# Mutating a minibinder against a Rhodospirillales response regulator

The target is a response regulator from Rhodospirillales: MIDAPVKRVLVIDDDQGFRDFARDAALSQGWAVETAANGQGGCTAFTRFKPDVVVLDIVMPEMDGFEVLRWFAQSGAVAKFIVLTGYNPDYANAAEKLGGAMGLNQVQMLTKPVRLATLVAAIAG

The starting binder is: PSPAERAYQKALRERAAAYGLIYFQALLDKGISSEESLERFLELKKKFKKVKTIEDLDALFEEKMAGVN

This is the structural model for those sequences.
């Protein structure tokens, strides 16, 4: 198997447990990873870190994940966005269409709780 | 805030996010353009941020959904 270039993963989630889980998962794959505990921190980190993939929780206080996605779209960001939500996956299509309506090309939704293998596959893909 | 209050606020935010997506999809299903549907979604989200209880969130959502159908 030919390895892809090292992924640069930004994880934006207000839950420290999830940030630690996702960081460990990314490091186990040899990926570069940064985390942010809130939406504003995520936007700042994006500019500095220049990730290939952003893992983003929708449900955050103050600046939620939809607001973060809008900021990325307005900034002309080029990355894959993996959006996490705790609701029924039957609404996954709507979240991806919403990202498209904002002008983002690569939006994938995953339902929490997310398994390690599922998260890794989404980031890799 | 107490652990119970944090859990309630998280549940409120989770429910609001789901309702917003349901509303957005309902607008698309009615043939409203992606651009207008996004604008209405963002407007609803602003209103949801001002809501303090699940009961009031449910009522607001039902009102908005009735206006779609």
């Amino acid at each position: 198997m030919i390895d892809a270039p090292v992924k640069r993963v930004l994880v934006i989630d207000d839950d420290q447990g999830f940030r630690d889980f996702a960081r460990d998962a990314a490091l186990s794959q040899g990926w570069a990873v940064e985390t942010a505990a809130n939406g504003q921190g995520g936007c700042t980190a994006f500019t500095r870190f220049k990730p290939d993939v952003v893992v983003l929780d929708i449900v955050m206080p103050e600046m939620d994940g939809f607001e973060v996605l809008r900021w990325f779209a307005q900034s002309g960001a080029v990355a894959k966005f993996i959006v996490l939500t705790g609701y029924n996956p039957d609404y996954a299509n709507a979240a991806e269409k919403l990202g498209g309506a904002m002008g983002l090309n690569q939006v994938q939704m995953l339902t929490k709780p997310v398994r390690l293998a599922t998260l890794v596959a989404a980031i890799a893909g | 805030p107490s652990p119970a209050e944090r859990a309630y606020q998280k549940a409120l935010r989770e429910r609001a996010a789901a309702y917003g997506l349901i509303y957005f999809q309902a607008l698309l299903d009615k043939g409203i353009s992606s651009e207008e549907s996004l604008e209405r979604f963002l407007e609803l989200k602003k209103k949801f941020k001002k809501v303090k209880t699940i009961e009031d969130l449910d009522a607001l959502f039902e009102e908005k959904m009735a206006g779609v159908n």

All structures and changes in binding described here are computed predictions, not measurements.

## L to F at position 21

Problem: Binder L21, in helix 1, rests against target F66, Y87, A94 and A95. Is weaker binding expected with F here?

Solution: Yes, weaker binding is predicted, so L21 stays. The ring trades target Y87 for Y91 and L98, and may fit this hydrophobic patch less well.

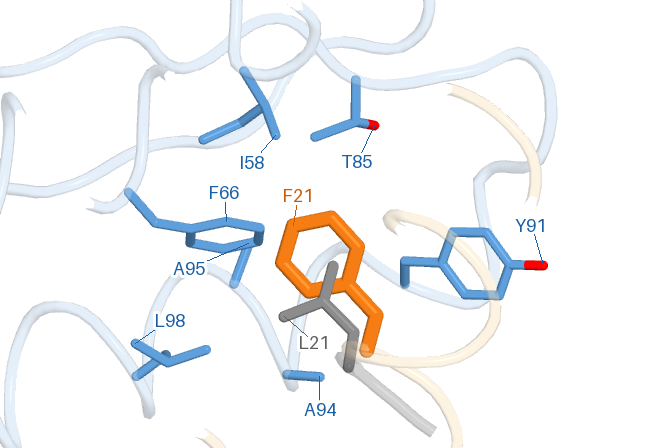
L (gray) to F (orange) at position 21, with target residues including F66, Y91 and L98 in blue. Throughout, dashed lines are the polar contacts of just the one model drawn; the description keeps to bonds found in a majority of the models.

## S to R at position 34 and L to F at position 42

Problem: In binder helix 2, S34 grazes target A101 and L42 meets target R70. Do these mutations weaken or strengthen the modelled association?

Solution: Neither, by prediction, and neither is kept. R34 hydrogen-bonds to the target's G100 backbone and F42 adds target F66, E67 and M102, yet the extra contacts bring no evident benefit.

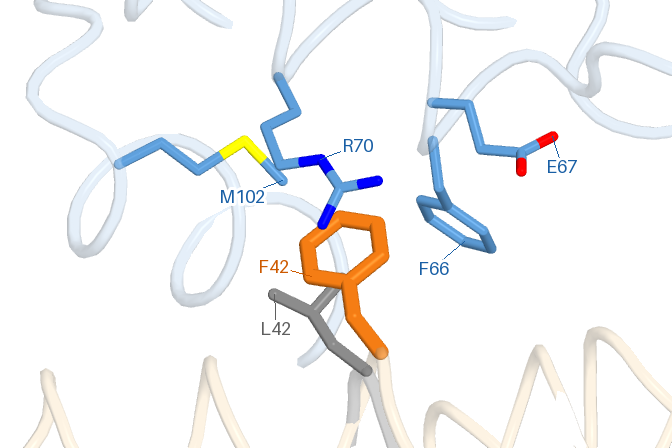
L to F at position 42, beside target F66, E67, R70 and M102.

## I to M at position 22 and K to S at position 45

Problem: Binder I22 touches target Y91, while K45 touches target F66 and forms salt bridges with D64 and E67. Where does the variant land relative to the parent sequence?

Solution: Above it in predicted binding, so both mutations carry forward. Neither new residue makes steady contact, but binder A17 gains target F66, A18 gains target Y91, and K49 takes over the bridge to D64. These shifts may explain the gain.

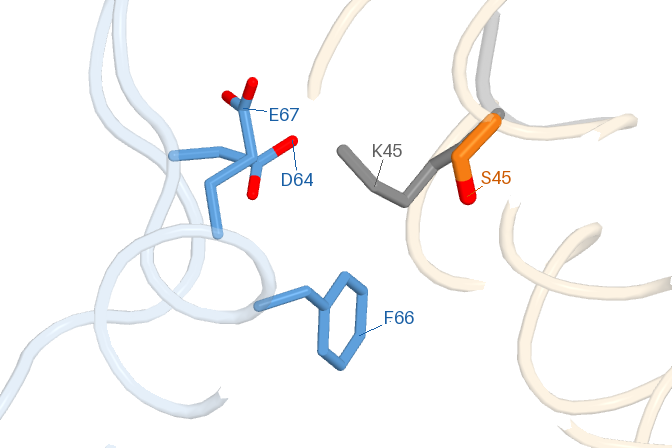
K to S at position 45, beside target D64, F66 and E67.

## A to R at position 17 and Q to E at position 25

Problem: Binder A17 lies against target F66, and Q25 brushes target A94 and K97. Say whether these mutations hurt or help predicted binding.

Solution: They are predicted to hurt and are dropped. R17 bonds to the target's I58 backbone and D64, while binder K49 loses target D64 and E62. Competition for D64 is plausible, though E25, resting on target A94, may contribute.

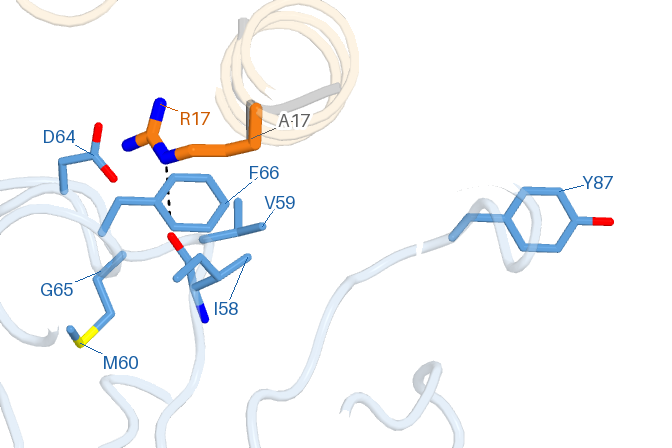
A to R at position 17, near target I58, D64 and F66.

## S to H at position 45

Problem: Binder S45 has no lasting target contact. Would H likely compromise the binder's modelled hold?

Solution: Unlikely; the hold is expected to tighten, and H45 joins the parent sequence. It hydrogen-bonds to target D64 and lies against F66 and E67. A polar ring seems suited to this partly acidic, partly aromatic surface.

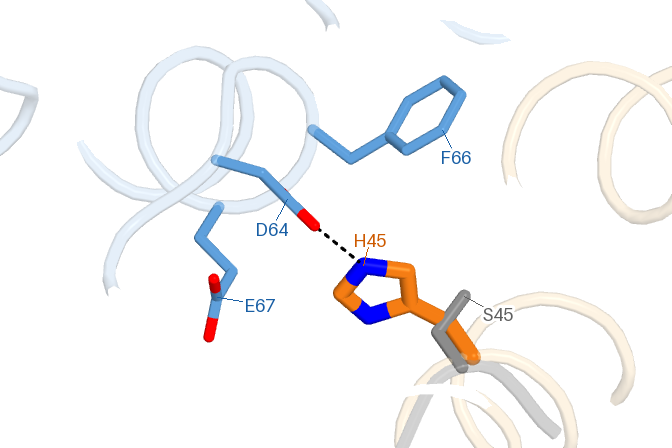
S to H at position 45, beside target D64, F66 and E67.

## H to Q at position 45

Problem: Binder H45 engages target D64, F66 and E67. Would the Q variant be expected to bind less well than the parent sequence?

Solution: Yes, weaker binding is predicted, and H45 stays. Q retains only target F66, so the lost hydrogen bond and E67 contact probably matter.

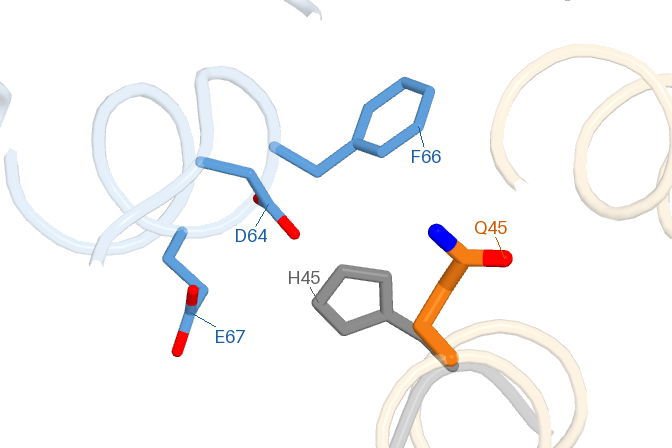
H to Q at position 45, beside target D64, F66 and E67.

## F to Y at position 41

Problem: Binder F41, in helix 2, sits against target F66 and L98. Is Y predicted to weaken or strengthen the association?

Solution: It weakens the modelled association and is dropped. Y keeps both contacts, but binder A17 and H45 lose target F66. Accommodating the hydroxyl may disturb the neighbouring packing.

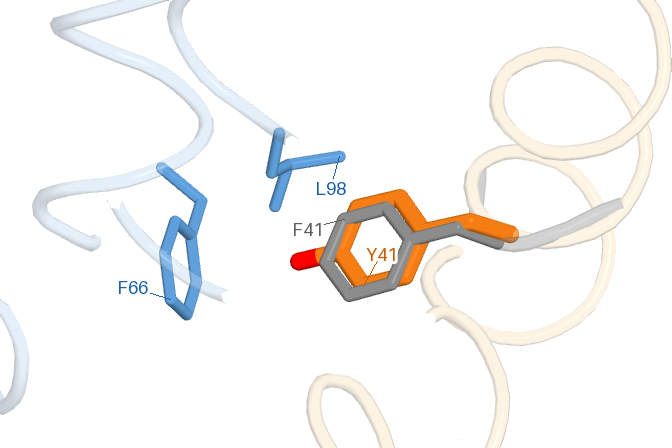
F to Y at position 41, beside target F66 and L98.

## L to W at position 21

Problem: Binder L21 contacts target F66, Y87, A94 and A95. Where does the W variant land relative to the parent sequence?

Solution: On par in predicted binding, so L21 stays. W additionally reaches target I58, V83, L98 and M109 and hydrogen-bonds to T85, while binder A17 loses target F66. The cost of its bulk may cancel the benefit of its reach.

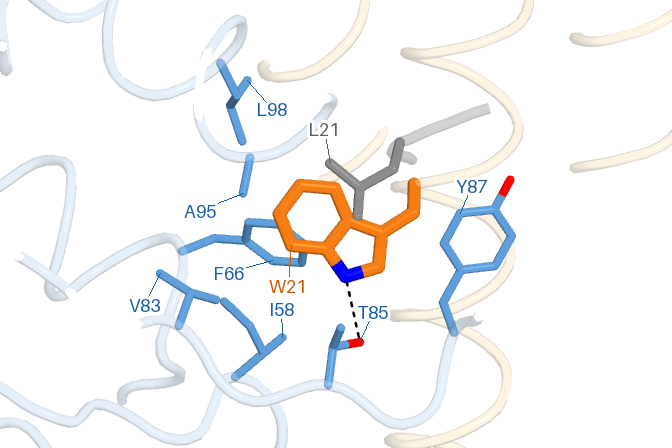
L to W at position 21, near target I58, F66, V83 and T85.

## F to L at position 41

Problem: Binder F41 touches target F66 and L98. Say whether L hurts or helps computed binding.

Solution: It hurts predicted binding badly, and F41 stays. L reaches only target L98, while binder H45 loses target E67 and K49 loses its bridge to target D64. The ring against F66 appears to support the surrounding interface.

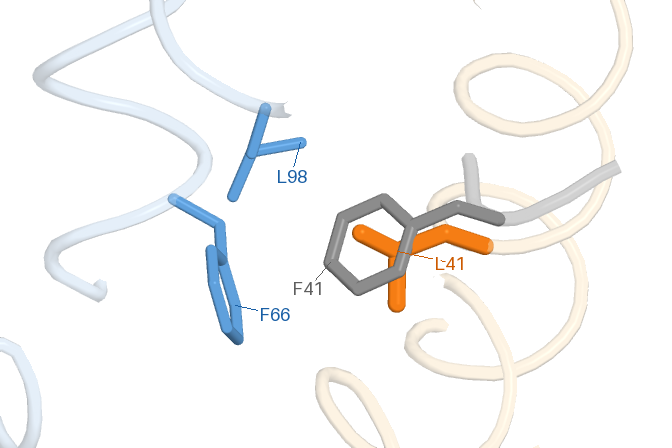
F to L at position 41, beside target F66 and L98.

## L to S at position 28 and F to Y at position 41

Problem: Binder L28 leans on target K97, and F41 on target F66 and L98. Would these mutations likely compromise the modelled hold?

Solution: Yes, a looser hold is predicted, and both are dropped. S28 loses steady contact. Y41 keeps its partners, but binder A17 and H45 again lose target F66, so the tyrosine could suffice to explain the decline.

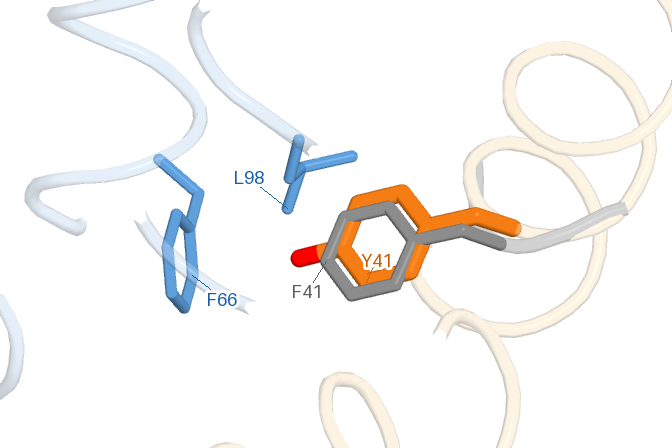
F to Y at position 41, with target F66 and L98.

## G to L at position 20

Problem: Binder G20, in helix 1, makes no consistent target contact. Would the L variant be expected to bind less well?

Solution: No; better binding is predicted, and L20 is kept. It reaches target F66, probably burying more of that ring. Leucine also favors a helix more than glycine does.

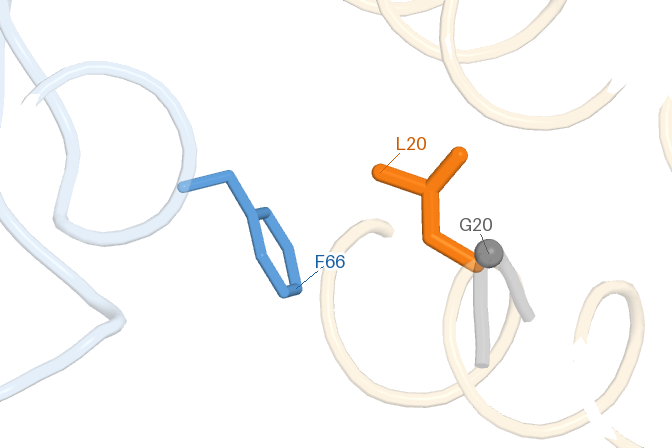
G to L at position 20, beside target F66.

## A to K at position 18 and H to M at position 45

Problem: Binder A18 touches target Y87, and H45 engages target D64, F66 and E67. Does this variant weaken or strengthen the predicted association?

Solution: It greatly weakens the computed association and is discarded. K18 still meets Y87, but M45 keeps only E67, and binder K49 loses target E62 and D64. Losing these polar links is a likely cause, though neither mutation is tested alone.

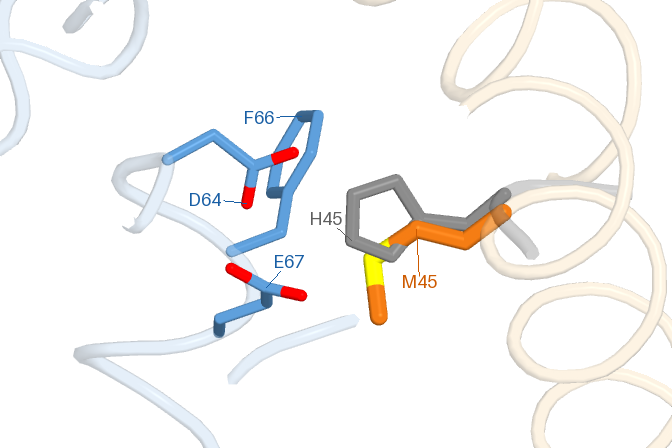
H to M at position 45, beside target D64, F66 and E67.

## L to R at position 21

Problem: Binder L21 nestles among target F66, Y87, A94 and A95. Where does the R variant land relative to the parent sequence?

Solution: Far below it in predicted binding, so L21 stays. The variant cannot be placed reliably on the target, presumably because burying a charge in this hydrophobic patch is costly.

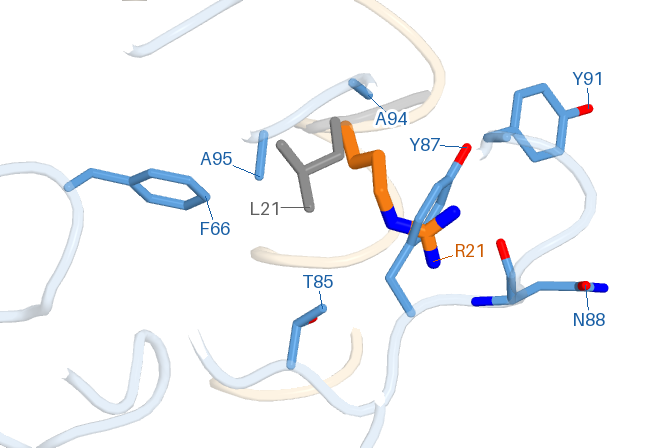
L to R at position 21, overlaid on the parent sequence's pose near target F66, Y87, A94 and A95.

## R to Q at position 13 and K to H at position 49

Problem: Binder R13 touches target P61, while K49 bonds to the target's E62 backbone and forms salt bridges with D64 and E67. Say whether these mutations hurt or help.

Solution: They hurt predicted binding and are dropped. Q13 meets target V59 and bonds to the M60 backbone, but H49 only skims D64 and E67. Shorter and mostly uncharged, histidine probably cannot replace lysine here, although Q13 may share responsibility.

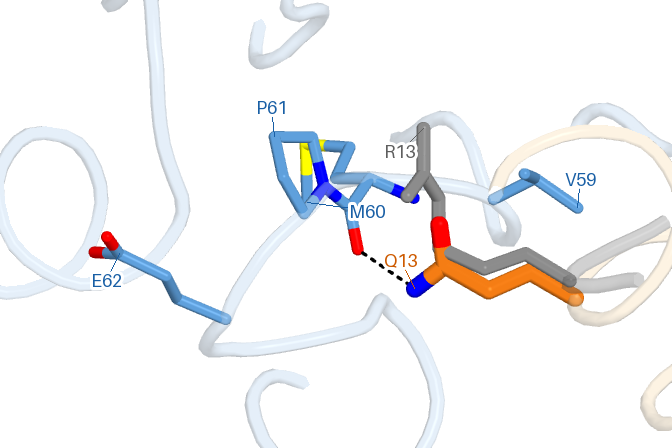
R to Q at position 13, beside target V59, M60, P61 and E62.

## M to I at position 22

Problem: Binder M22 now touches target Y87 and Y91. Would restoring I be expected to compromise the hold?

Solution: Unlikely; the predicted hold is about the same, and M22 stays. I22 contacts only Y91. This tolerance suggests that the earlier paired gain owed more to K to S at position 45.

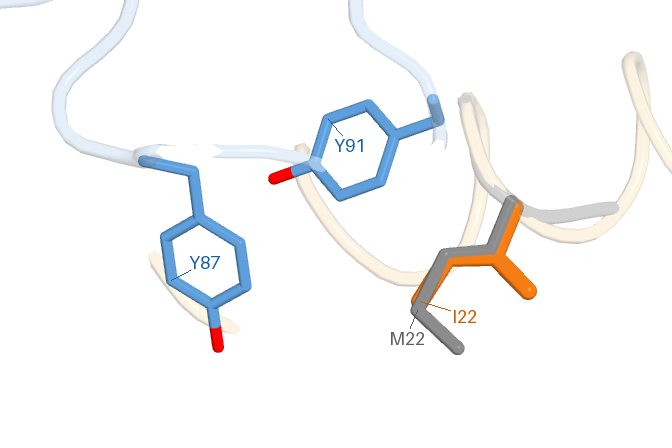
M to I at position 22, beside target Y87 and Y91.

## L to K at position 28

Problem: Binder L28 rests on target K97. Is the K variant predicted to bind less well?

Solution: No, comparable binding is expected, and L28 stays. K28 finds no stable partner, suggesting that the original contact contributes little.

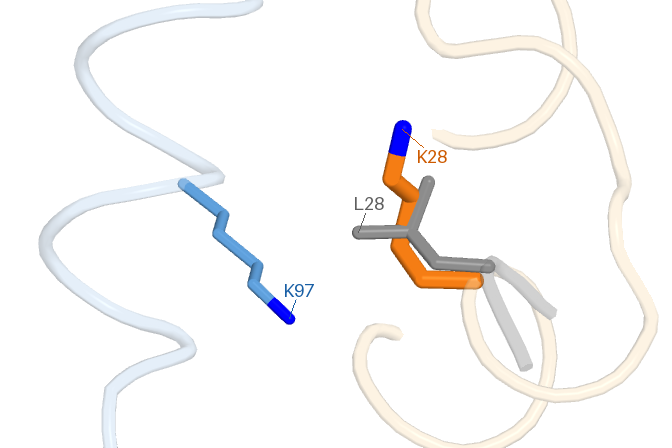
L to K at position 28, beside target K97.

## F to L at position 41, with L20 present

Problem: Binder F41 contacts target L98 and F66, the latter now also covered by binder L20. Does L at position 41 weaken or strengthen the modelled association?

Solution: It sharply weakens the predicted association, and F41 stays. L41 again misses target F66, and binder L21 loses target A94. L20 apparently cannot compensate for the missing ring.

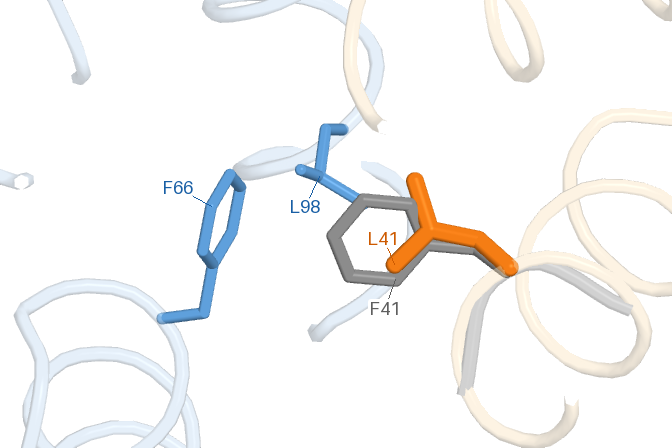
F to L at position 41, with target F66 and L98.

## What this target wants from a binder

The best design is: PSPAERAYQKALRERAAAYLLMYFQALLDKGISSEESLERFLELHKKFKKVKTIEDLDALFEEKMAGVN

It carries G to L at position 20, I to M at position 22 and K to H at position 45, and is predicted to bind far better than the starting binder.

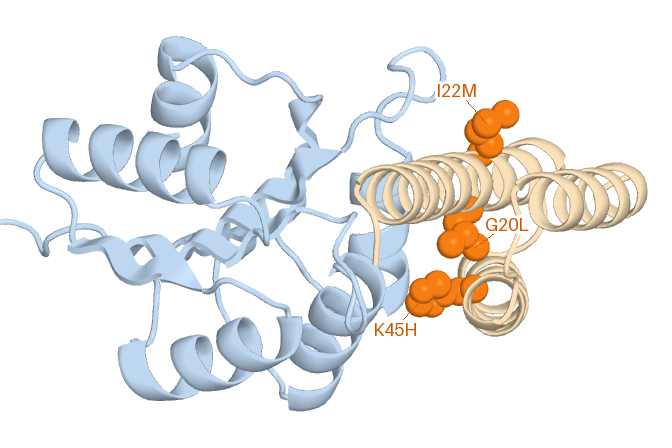
The final complex, with the target pale blue, the binder pale orange and side chains that differ from the start as orange spheres.

The predictions favor a hydrophobic cluster around target F66, built from binder L20, L21 and F41. At position 41 they prefer phenylalanine to tyrosine and, by a wide margin, to leucine. At position 21, tryptophan matches leucine, phenylalanine falls short and arginine fares far worse.

Facing target E62, D64 and E67, they favor a hydrogen-bonding histidine at binder position 45 and, less certainly, a long, positively charged lysine at 49. Binder positions 22 and 28 tolerate some change. The predictions argue against disturbing the packing on target F66 or the polar links beside it, and against assuming that extra contacts alone improve a design.